Side-chain swaps in a minibinder against a TIGR01244 family protein

The target is a TIGR01244 family protein from Hyphomicrobiales.

Target sequence: MDIKQIDDCFSTTGQIRPEQVEALAAEGYRLIVCNRPDGEDAGQPAFAEIAEAASKAGISAVHIPMTGAPTGAQVDALRNAMAGVDGKILGYCRSGARSQKIHAALND

Starting minibinder sequence: QKEKKEARKAIKLFKRLKKQGKKAKLEIVPDKYSDEVFYLRIKADNITYVFAAYKDGRKLAEEFLKQ

Predicted complex (target, then binder):
């Protein structure tokens, strides 16, 4: 798993799998942000599978699917999900690029 | 304790979204494989927020939804 740290609290990665979520929680991640629409690739875990694994691990998840540049509504949703998080946040999509873009938009 | 904290976050977010005029739904969803694991799901627009809620958090959310 190739995790890229963006700032003190926010990191990005490519597609994760449900079985990785418990280890992420053990590493201090408390929120998983999925920026990937369901069904982009064959064999892609659905967000619901990631969310179920997150719930078992006692951490939150949010689905903010993106196909292009982040919209204001998507940025607002990220802010809503991040509010009150006491720990690390992991954004993912296919490669991590969309997750980096929506994080960068928080600074607008 | 930890489970109630996540449920309180979910309820607080749901209230905020409703105050903002969003068409938000708060649901209690049982885990596919466990009778003791539940999550709280908030859908607003195309966004889905999920919070862990074991037995204690489930009870808190159920009481909130009765109101």
């Amino acid at each position: 798993m190739d995790i890229k740290q963006i700032d003190d609290c926010f990191s990005t990665t490519g597609q994760i799998r449900p079985e990785q979520v418990e280890a992420l929680a053990a590493e201090g991640y408390r929120l998983i942000v999925c920026n990937r629409p369901d069904g982009e690739d064959a064999g892609q875990p659905a967000f619901a599978e990631i969310a179920e694994a997150a719930s078992k691990a006692g951490i939150s998840a949010v689905h903010i699917p993106m196909t292009g540049a982040p919209t204001g509504a998507q940025v607002d949703a990220l802010r809503n999900a991040m509010a009150g998080v006491d720990g690390k946040i992991l954004g993912y999509c296919r490669s991590g690029a969309r997750s980096q873009k929506i994080h960068a938009a928080l600074n607008d | 304790q930890k489970e109630k904290k996540e449920a309180r976050k979910a309820i607080k977010l749901f209230k905020r979204l409703k105050k903002q005029g969003k068409k938000a739904k708060l649901e209690i969803v049982p885990d596919k494989y466990s009778d003791e694991v539940f999550y709280l799901r908030i859908k607003a627009d195309n966004i889905t927020y999920v919070f862990a809620a074991y037995k204690d958090g489930r009870k808190l959310a159920e009481e909130f939804l009765k109101q």

Every structure and binding effect described here is a computed prediction, and none has been measured.

The first candidate, Val37Glu, is level with the starting design by the score. Val37, in a binder loop, rests against target Lys56. A glutamate could in principle pair with that lysine, but this one only grazes it and forms no salt bridge. The starting design remains the incumbent, the best so far and the base for the next swap.

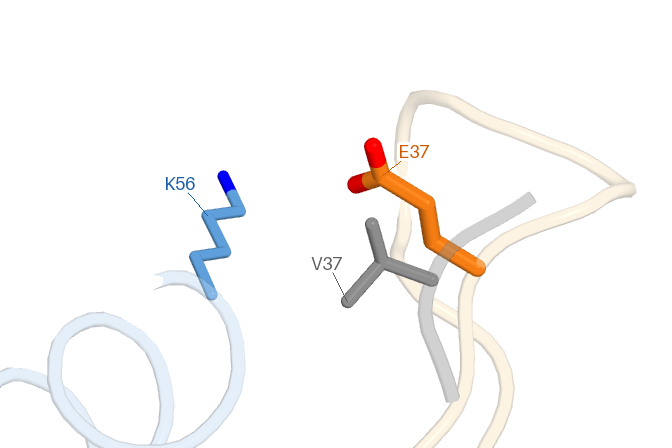
Binder swap Val37Glu beside target Lys56, with the old side chain in gray, the new one in orange and the target in blue. Throughout, dashed lines are the polar contacts of just the one model drawn; the discussion ignores those that don't recur across predictions.

Lys9Arg leaves predicted affinity about where it was. From the binder's first helix, Lys9 hydrogen-bonds to the backbone of target Gly84. Arginine's broader head instead bonds to target Ser60 and the backbones of Ala81 and Ala83, while lying against Gly84. The richer network brings no evident advantage, and lysine stays.

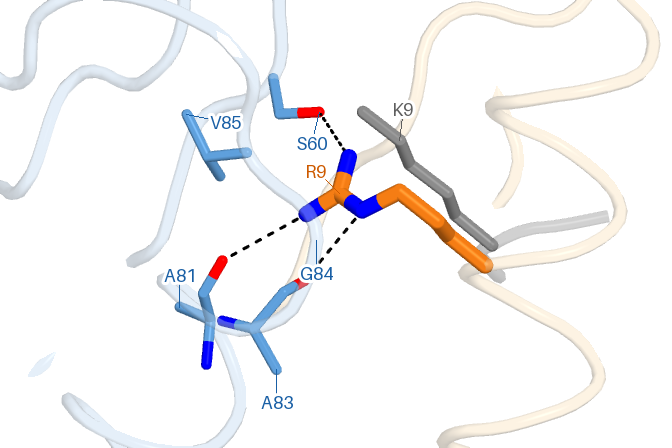
Binder swap Lys9Arg with target Ser60, Ala81, Ala83, Gly84 and Val85.

Tyr49Val + Ala52Gln is a far poorer predicted binder. Both positions lie on the binder's third strand, which pairs with a target strand through backbone hydrogen bonds. Tyr49 sits against target Val62, Ala77, Asn80 and Ala81 and hydrogen-bonds to Asn80, while binder Ala52 fits against target Ser55 and Gly58. The candidate cannot be placed reliably on the target. Valine may be too short or glutamine too bulky, but their effects are not separated, and neither is kept.

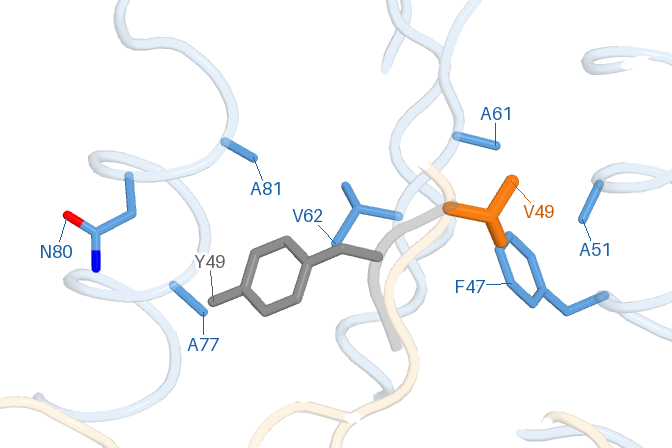
Binder swap Tyr49Val among target residues including Val62, Ala77, Asn80 and Ala81.

With Arg16Lys, the score is essentially unchanged. Arg16, on the binder's first helix, only brushes target Asn80 and Ala83, whereas lysine makes a hydrogen bond to Asn80. A bond at the rim of an interface competes with water, which may explain its small worth here. The incumbent stands.

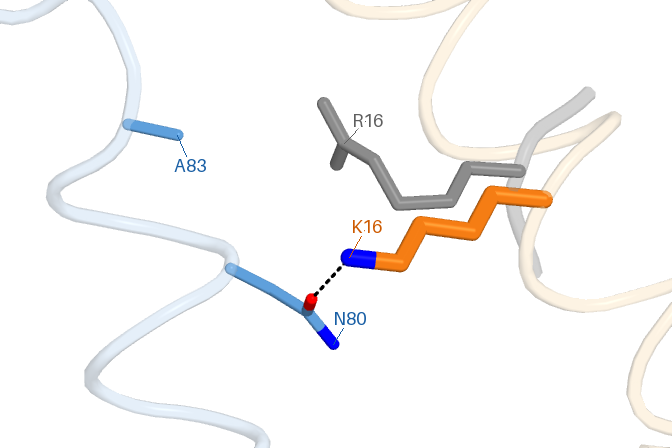
Binder swap Arg16Lys near target Asn80 and Ala83.

For Arg16Glu + Ala52Thr, predicted affinity decreases sharply. Binder Glu16 has no lasting contact with the target. Thr52 hydrogen-bonds to the side chain and backbone of target Ser55 but lacks alanine's contact with Gly58. Elsewhere, binder Asp31 loses its salt bridge to target Lys56, and binder Val50 comes away from target Ala61. The branched threonine may nudge the strand out of place, although the charge reversal could also contribute. Both swaps are dropped.

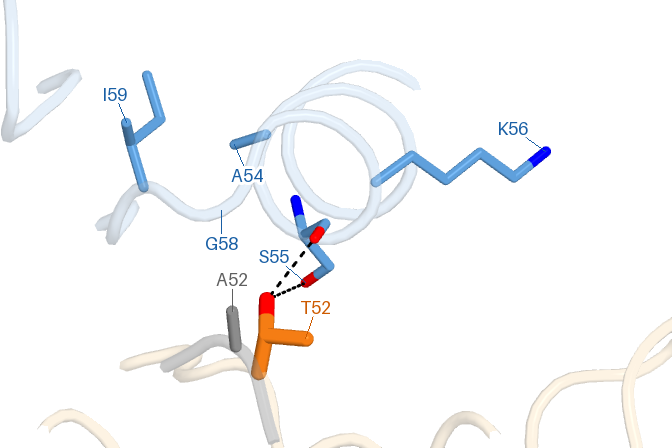
Binder swap Ala52Thr with target Ala54, Ser55, Lys56, Gly58 and Ile59.

Gln20Lys + Lys32Arg is far inferior by the score. Position 20, on the binder's first helix, does not engage the target with either side chain. Binder loop residue Lys32 has a backbone hydrogen bond with target Glu52, but Arg32 holds no stable contact, and the binder shifts on the target. The contacts do not explain why such mild swaps move it, and the incumbent is retained.

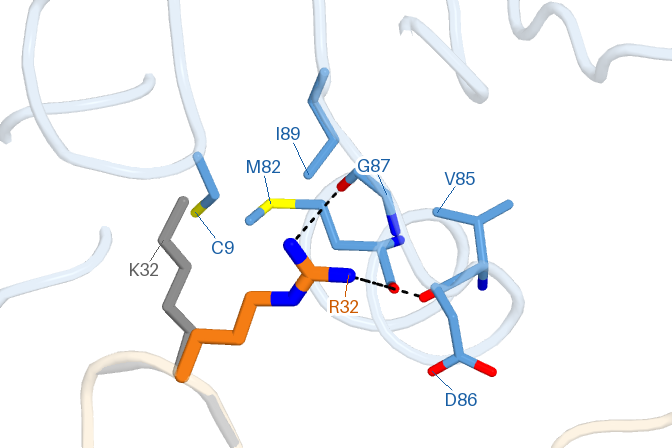
Binder swap Lys32Arg, with the old binder overlaid on the new pose, near target residues including Met82, Val85 and Asp86.

Asp31Glu + Tyr49Pro gives a much poorer predicted binder. In the incumbent, loop residue Asp31 pairs with target Lys56 and lies close to target Glu52; the candidate has no dependable bound arrangement to compare. Proline removes the ring at binder position 49 and lacks the backbone amide hydrogen that a regular strand uses. It is the likelier cause, though Glu31 is not tested alone. Neither swap carries forward.

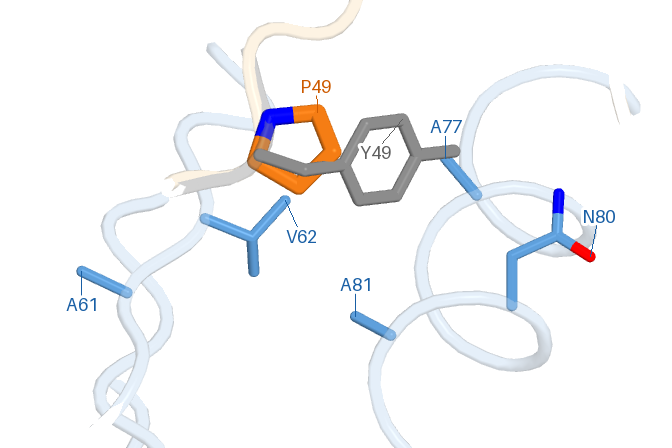
Binder swap Tyr49Pro, overlaid on the earlier pose, with target Ala61, Val62, Ala77, Asn80 and Ala81.

Glu6Ile + Leu13Arg brings a large decrease in predicted affinity. On the binder's first helix, Glu6 hydrogen-bonds to target Ser60 and Leu13 leans on target Asn80. Isoleucine cannot make that bond, and arginine puts a long, charged group where a compact hydrophobic one was. The candidate's placement is too uncertain to show which matters more, and it is set aside.

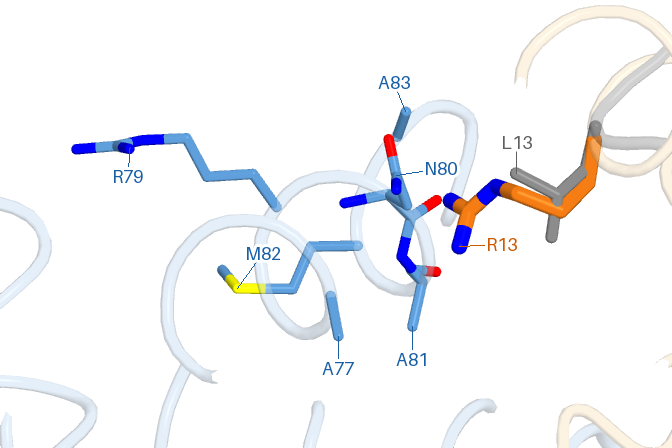
Binder swap Leu13Arg, overlaid on the earlier pose, with target residues including Ala77, Arg79, Asn80 and Ala81.

Asp31Asn is a better predicted binder. The aspartate in this binder loop forms a salt bridge with target Lys56, but at the price of sitting beside the negative charge of target Glu52. Asparagine, similar in size but neutral, gives up the bridge and hydrogen-bonds to target Ser55 and the backbone of Glu52. Binder Tyr39 also settles against Glu52. Relief of charge repulsion plausibly outweighs the lost pairing, and this candidate becomes the incumbent.

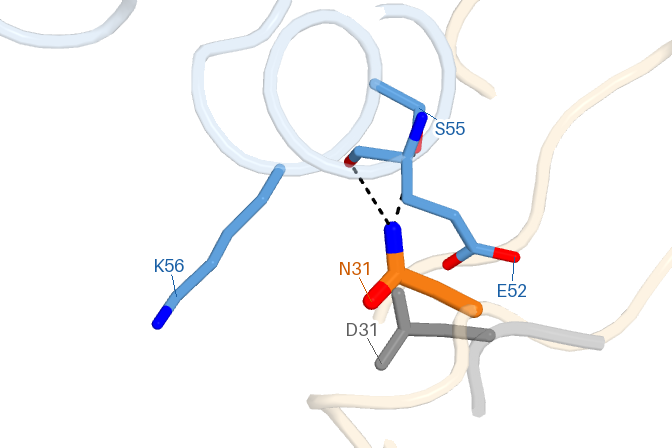
Binder swap Asp31Asn with target Glu52, Ser55 and Lys56.

Leu13Phe + Leu26Phe is inferior to the new incumbent by the score. Binder Phe13 touches target Asn80 as leucine does, and position 26, on the binder's first strand, makes no lasting target contact either way. The visible loss is at binder Tyr49, which parts from target Ala77 and Asn80, hydrogen bond included. Added bulk may displace the tyrosine, directly or through the binder's fold. Both leucines stay.

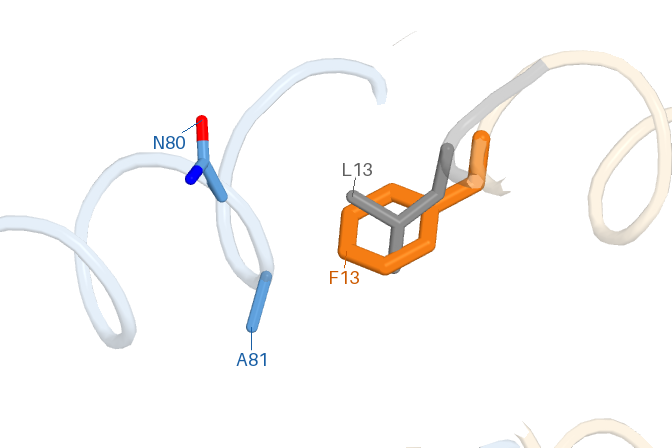
Binder swap Leu13Phe beside target Asn80 and Ala81.

With Gln20Gly + Ile47Leu, predicted affinity decreases steeply. Ile47, on the binder's third strand, nestles against target Ile64 and Ala77, while binder Gln20 has no settled partner on the target. No trustworthy complex emerges for the candidate. Leucine suits strands less well than isoleucine, and glycine tends to loosen helices, so either swap could be responsible. Neither is adopted.

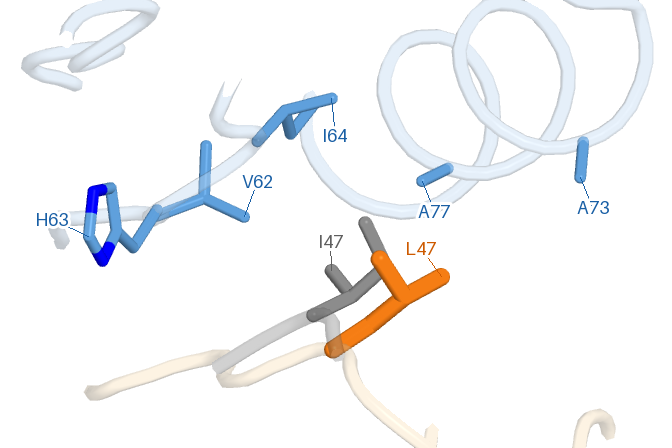
Binder swap Ile47Leu, overlaid on the earlier pose, with target Val62, His63, Ile64, Ala73 and Ala77.

Leu13Met makes a poorer predicted binder. Methionine still meets target Asn80, and binder Lys9 regains a hydrogen bond to the backbone of target Gly84 that has lapsed in the incumbent. However, binder Tyr49 loses its bond to Asn80, just as in the candidate carrying Phe13. This suggests that leucine's shape helps the tyrosine and asparagine stay aligned, and Leu13 is kept.

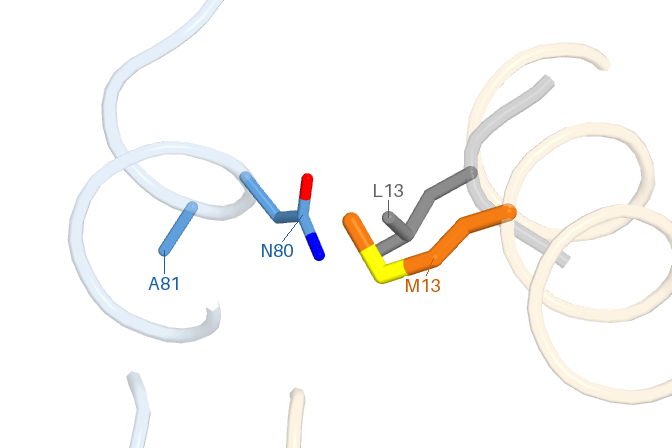
Binder swap Leu13Met beside target Asn80 and Ala81.

Tyr49Arg is greatly inferior by the score. The binder no longer has a well-defined position on the target, and here a single swap is accountable. Arginine is large and can donate hydrogen bonds, but its flexible, charged side chain is probably a poor substitute for a flat ring on the nonpolar surface of target Val62, Ala77 and Ala81. The incumbent holds.

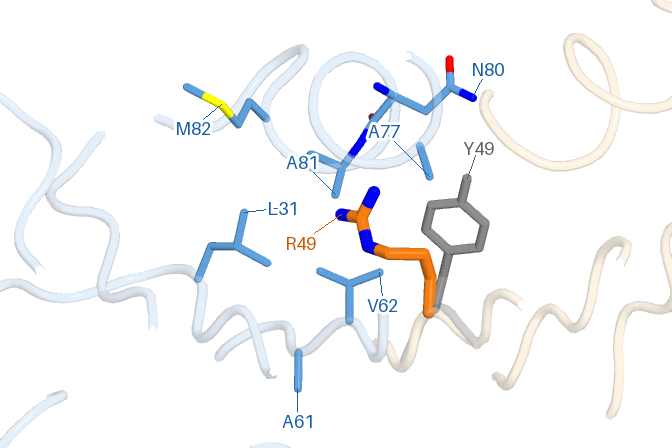
Binder swap Tyr49Arg, overlaid on the earlier pose, with target residues including Val62, Ala77, Asn80 and Ala81.

Asn31Ser has no appreciable effect on predicted affinity. Serine hydrogen-bonds to target Glu52, replacing asparagine's bonds to Ser55 and the Glu52 backbone. The tie supports the idea that this binder loop position needs a small, neutral polar residue more than any particular set of bonds. Asn31 remains in place.

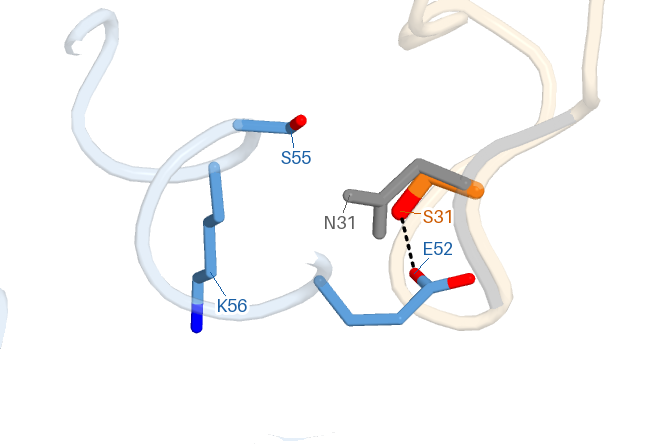
Binder swap Asn31Ser with target Glu52, Ser55 and Lys56.

Glu6Asn + Tyr54Thr roughly matches the incumbent by the score. Binder Asn6 gives up glutamate's hydrogen bond to target Ser60 and just skims Gly58. Binder loop residue Tyr54 is only in glancing contact with target Lys56 and Gly58 in the incumbent, and threonine loses even that. Neither original side chain appears essential, but there is no gain to carry forward.

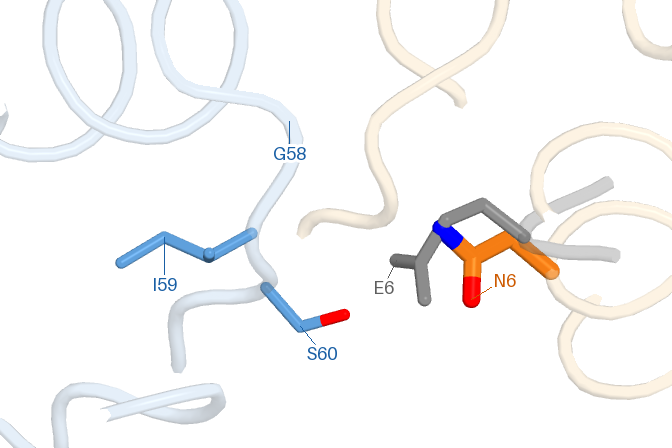
Binder swap Glu6Asn near target Gly58, Ile59 and Ser60.

Lys9Leu yields a comparable predicted binder. The incumbent's Lys9 makes only faint contact with target Ser60 and Gly84, and leucine rests on Gly84. Since arginine and leucine each fare about as well as lysine, this helix position seems to need no charge. The incumbent is unchanged.

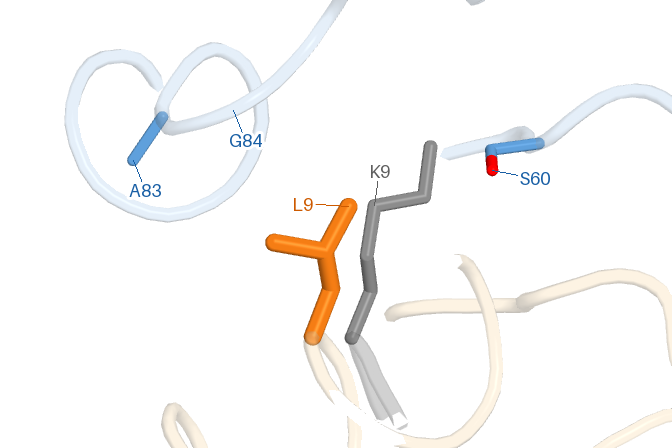
Binder swap Lys9Leu with target Ser60, Ala83 and Gly84.

After Tyr49Ser, predicted affinity decreases by a wide margin. Serine keeps a hydroxyl but does not reach target Ala77, Asn80 or Ala81, and it scarcely meets Ala61 and Val62. The neighboring binder residue Val50 also loses its packing against target Ala61. The ring apparently both covers the nonpolar patch and carries the hydroxyl out to Asn80. Tyrosine stays.

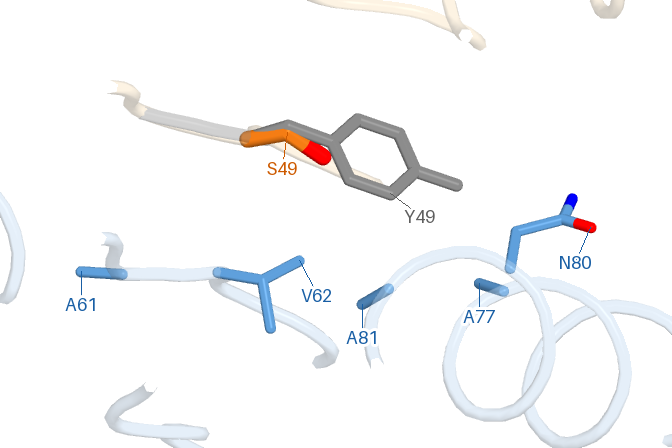
Binder swap Tyr49Ser with target Ala61, Val62, Ala77, Asn80 and Ala81.

Lys2Arg + Ala52Pro is superior by the score. Position 2, at the start of the binder's first helix, has no persistent target contact before or after. Where binder Ala52 touches target Ser55 and Gly58, proline lies along Gly58, Ile59 and Ser60, and binder Lys9 now rests on Gly84 and bonds to its backbone. Position 52 lies beyond the backbone pairing with the target, so a rigid ring may fit there without disrupting it. Proline is the likelier contributor, but neither swap is tested alone. Both join Asn31 in the new incumbent.

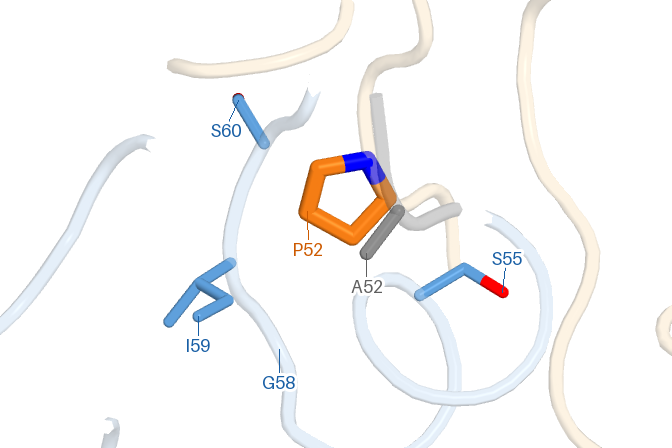
Binder swap Ala52Pro with target Ser55, Gly58, Ile59 and Ser60.

With Tyr33Leu, predicted affinity holds about steady. Binder loop residue Tyr33 hydrogen-bonds to target Glu49 and lies across Glu52 and Lys56. Leucine loses the bond but keeps the packing and extends it to target Ala53. Binder Pro52 gains contact with target Ser55, while binder Asn31 loses its bond to the target Glu52 side chain and binder Lys32 its salt bridge to target Glu49. The added packing may offset the polar losses, and Tyr33 is retained.

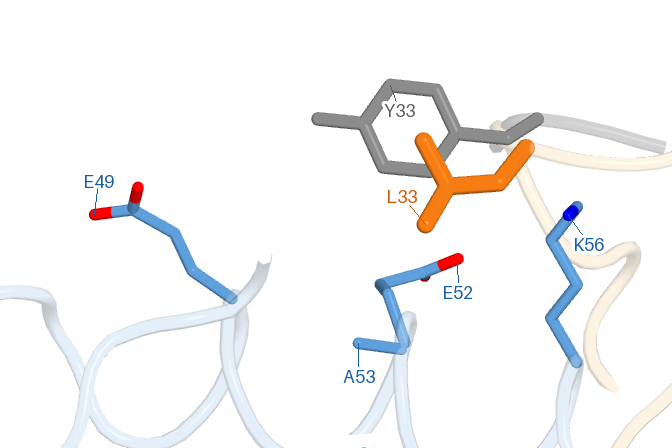
Binder swap Tyr33Leu with target Glu49, Glu52, Ala53 and Lys56.

The best design overall is Lys2Arg + Asp31Asn + Ala52Pro, a far better predicted binder than the starting design, with a confidently modelled interface.

Final sequence: QREKKEARKAIKLFKRLKKQGKKAKLEIVPNKYSDEVFYLRIKADNITYVFPAYKDGRKLAEEFLKQ

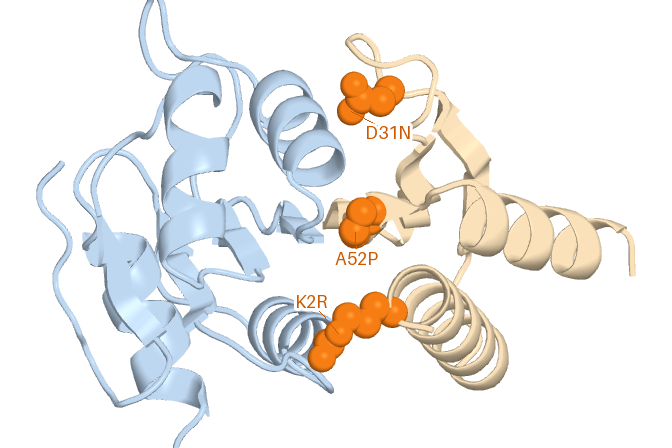
The whole final complex, with the target in pale blue, the binder in pale orange and the side chains that differ from the start as orange spheres.

The predictions favor a binder whose third strand pairs with the target's, with binder Thr48 and Val50 bonding backbone to backbone with target His63 and Ala61. The clearest side-chain preference is for tyrosine at binder position 49, covering target Val62, Ala77 and Ala81 and hydrogen-bonding to Asn80. Binder Leu13 appears to support that arrangement, and Ile47 extends the nonpolar contact to target Ile64. At binder position 52 a compact nonpolar residue is favored, with proline faring best, though only tested alongside Arg2.

Facing the target helix that carries Glu52, Ser55 and Lys56, the predictions favor a neutral hydrogen-bonding residue, asparagine or serine, at binder position 31, and a side chain that can pack, tyrosine or leucine, at 33. Binder positions 6, 9, 16, 37 and 54 each tolerate at least one alternative, and extra hydrogen bonds from 9 or 16 alone bring no clear computed gain.

In the binder, the predictions argue against a negative charge at 31, a small or charged replacement for Tyr49, and methionine at 13. Phe13, Arg13, Arg32, Leu47, Val49, Pro49, Thr52 and Gln52 also warrant caution, although each appears only together with another swap.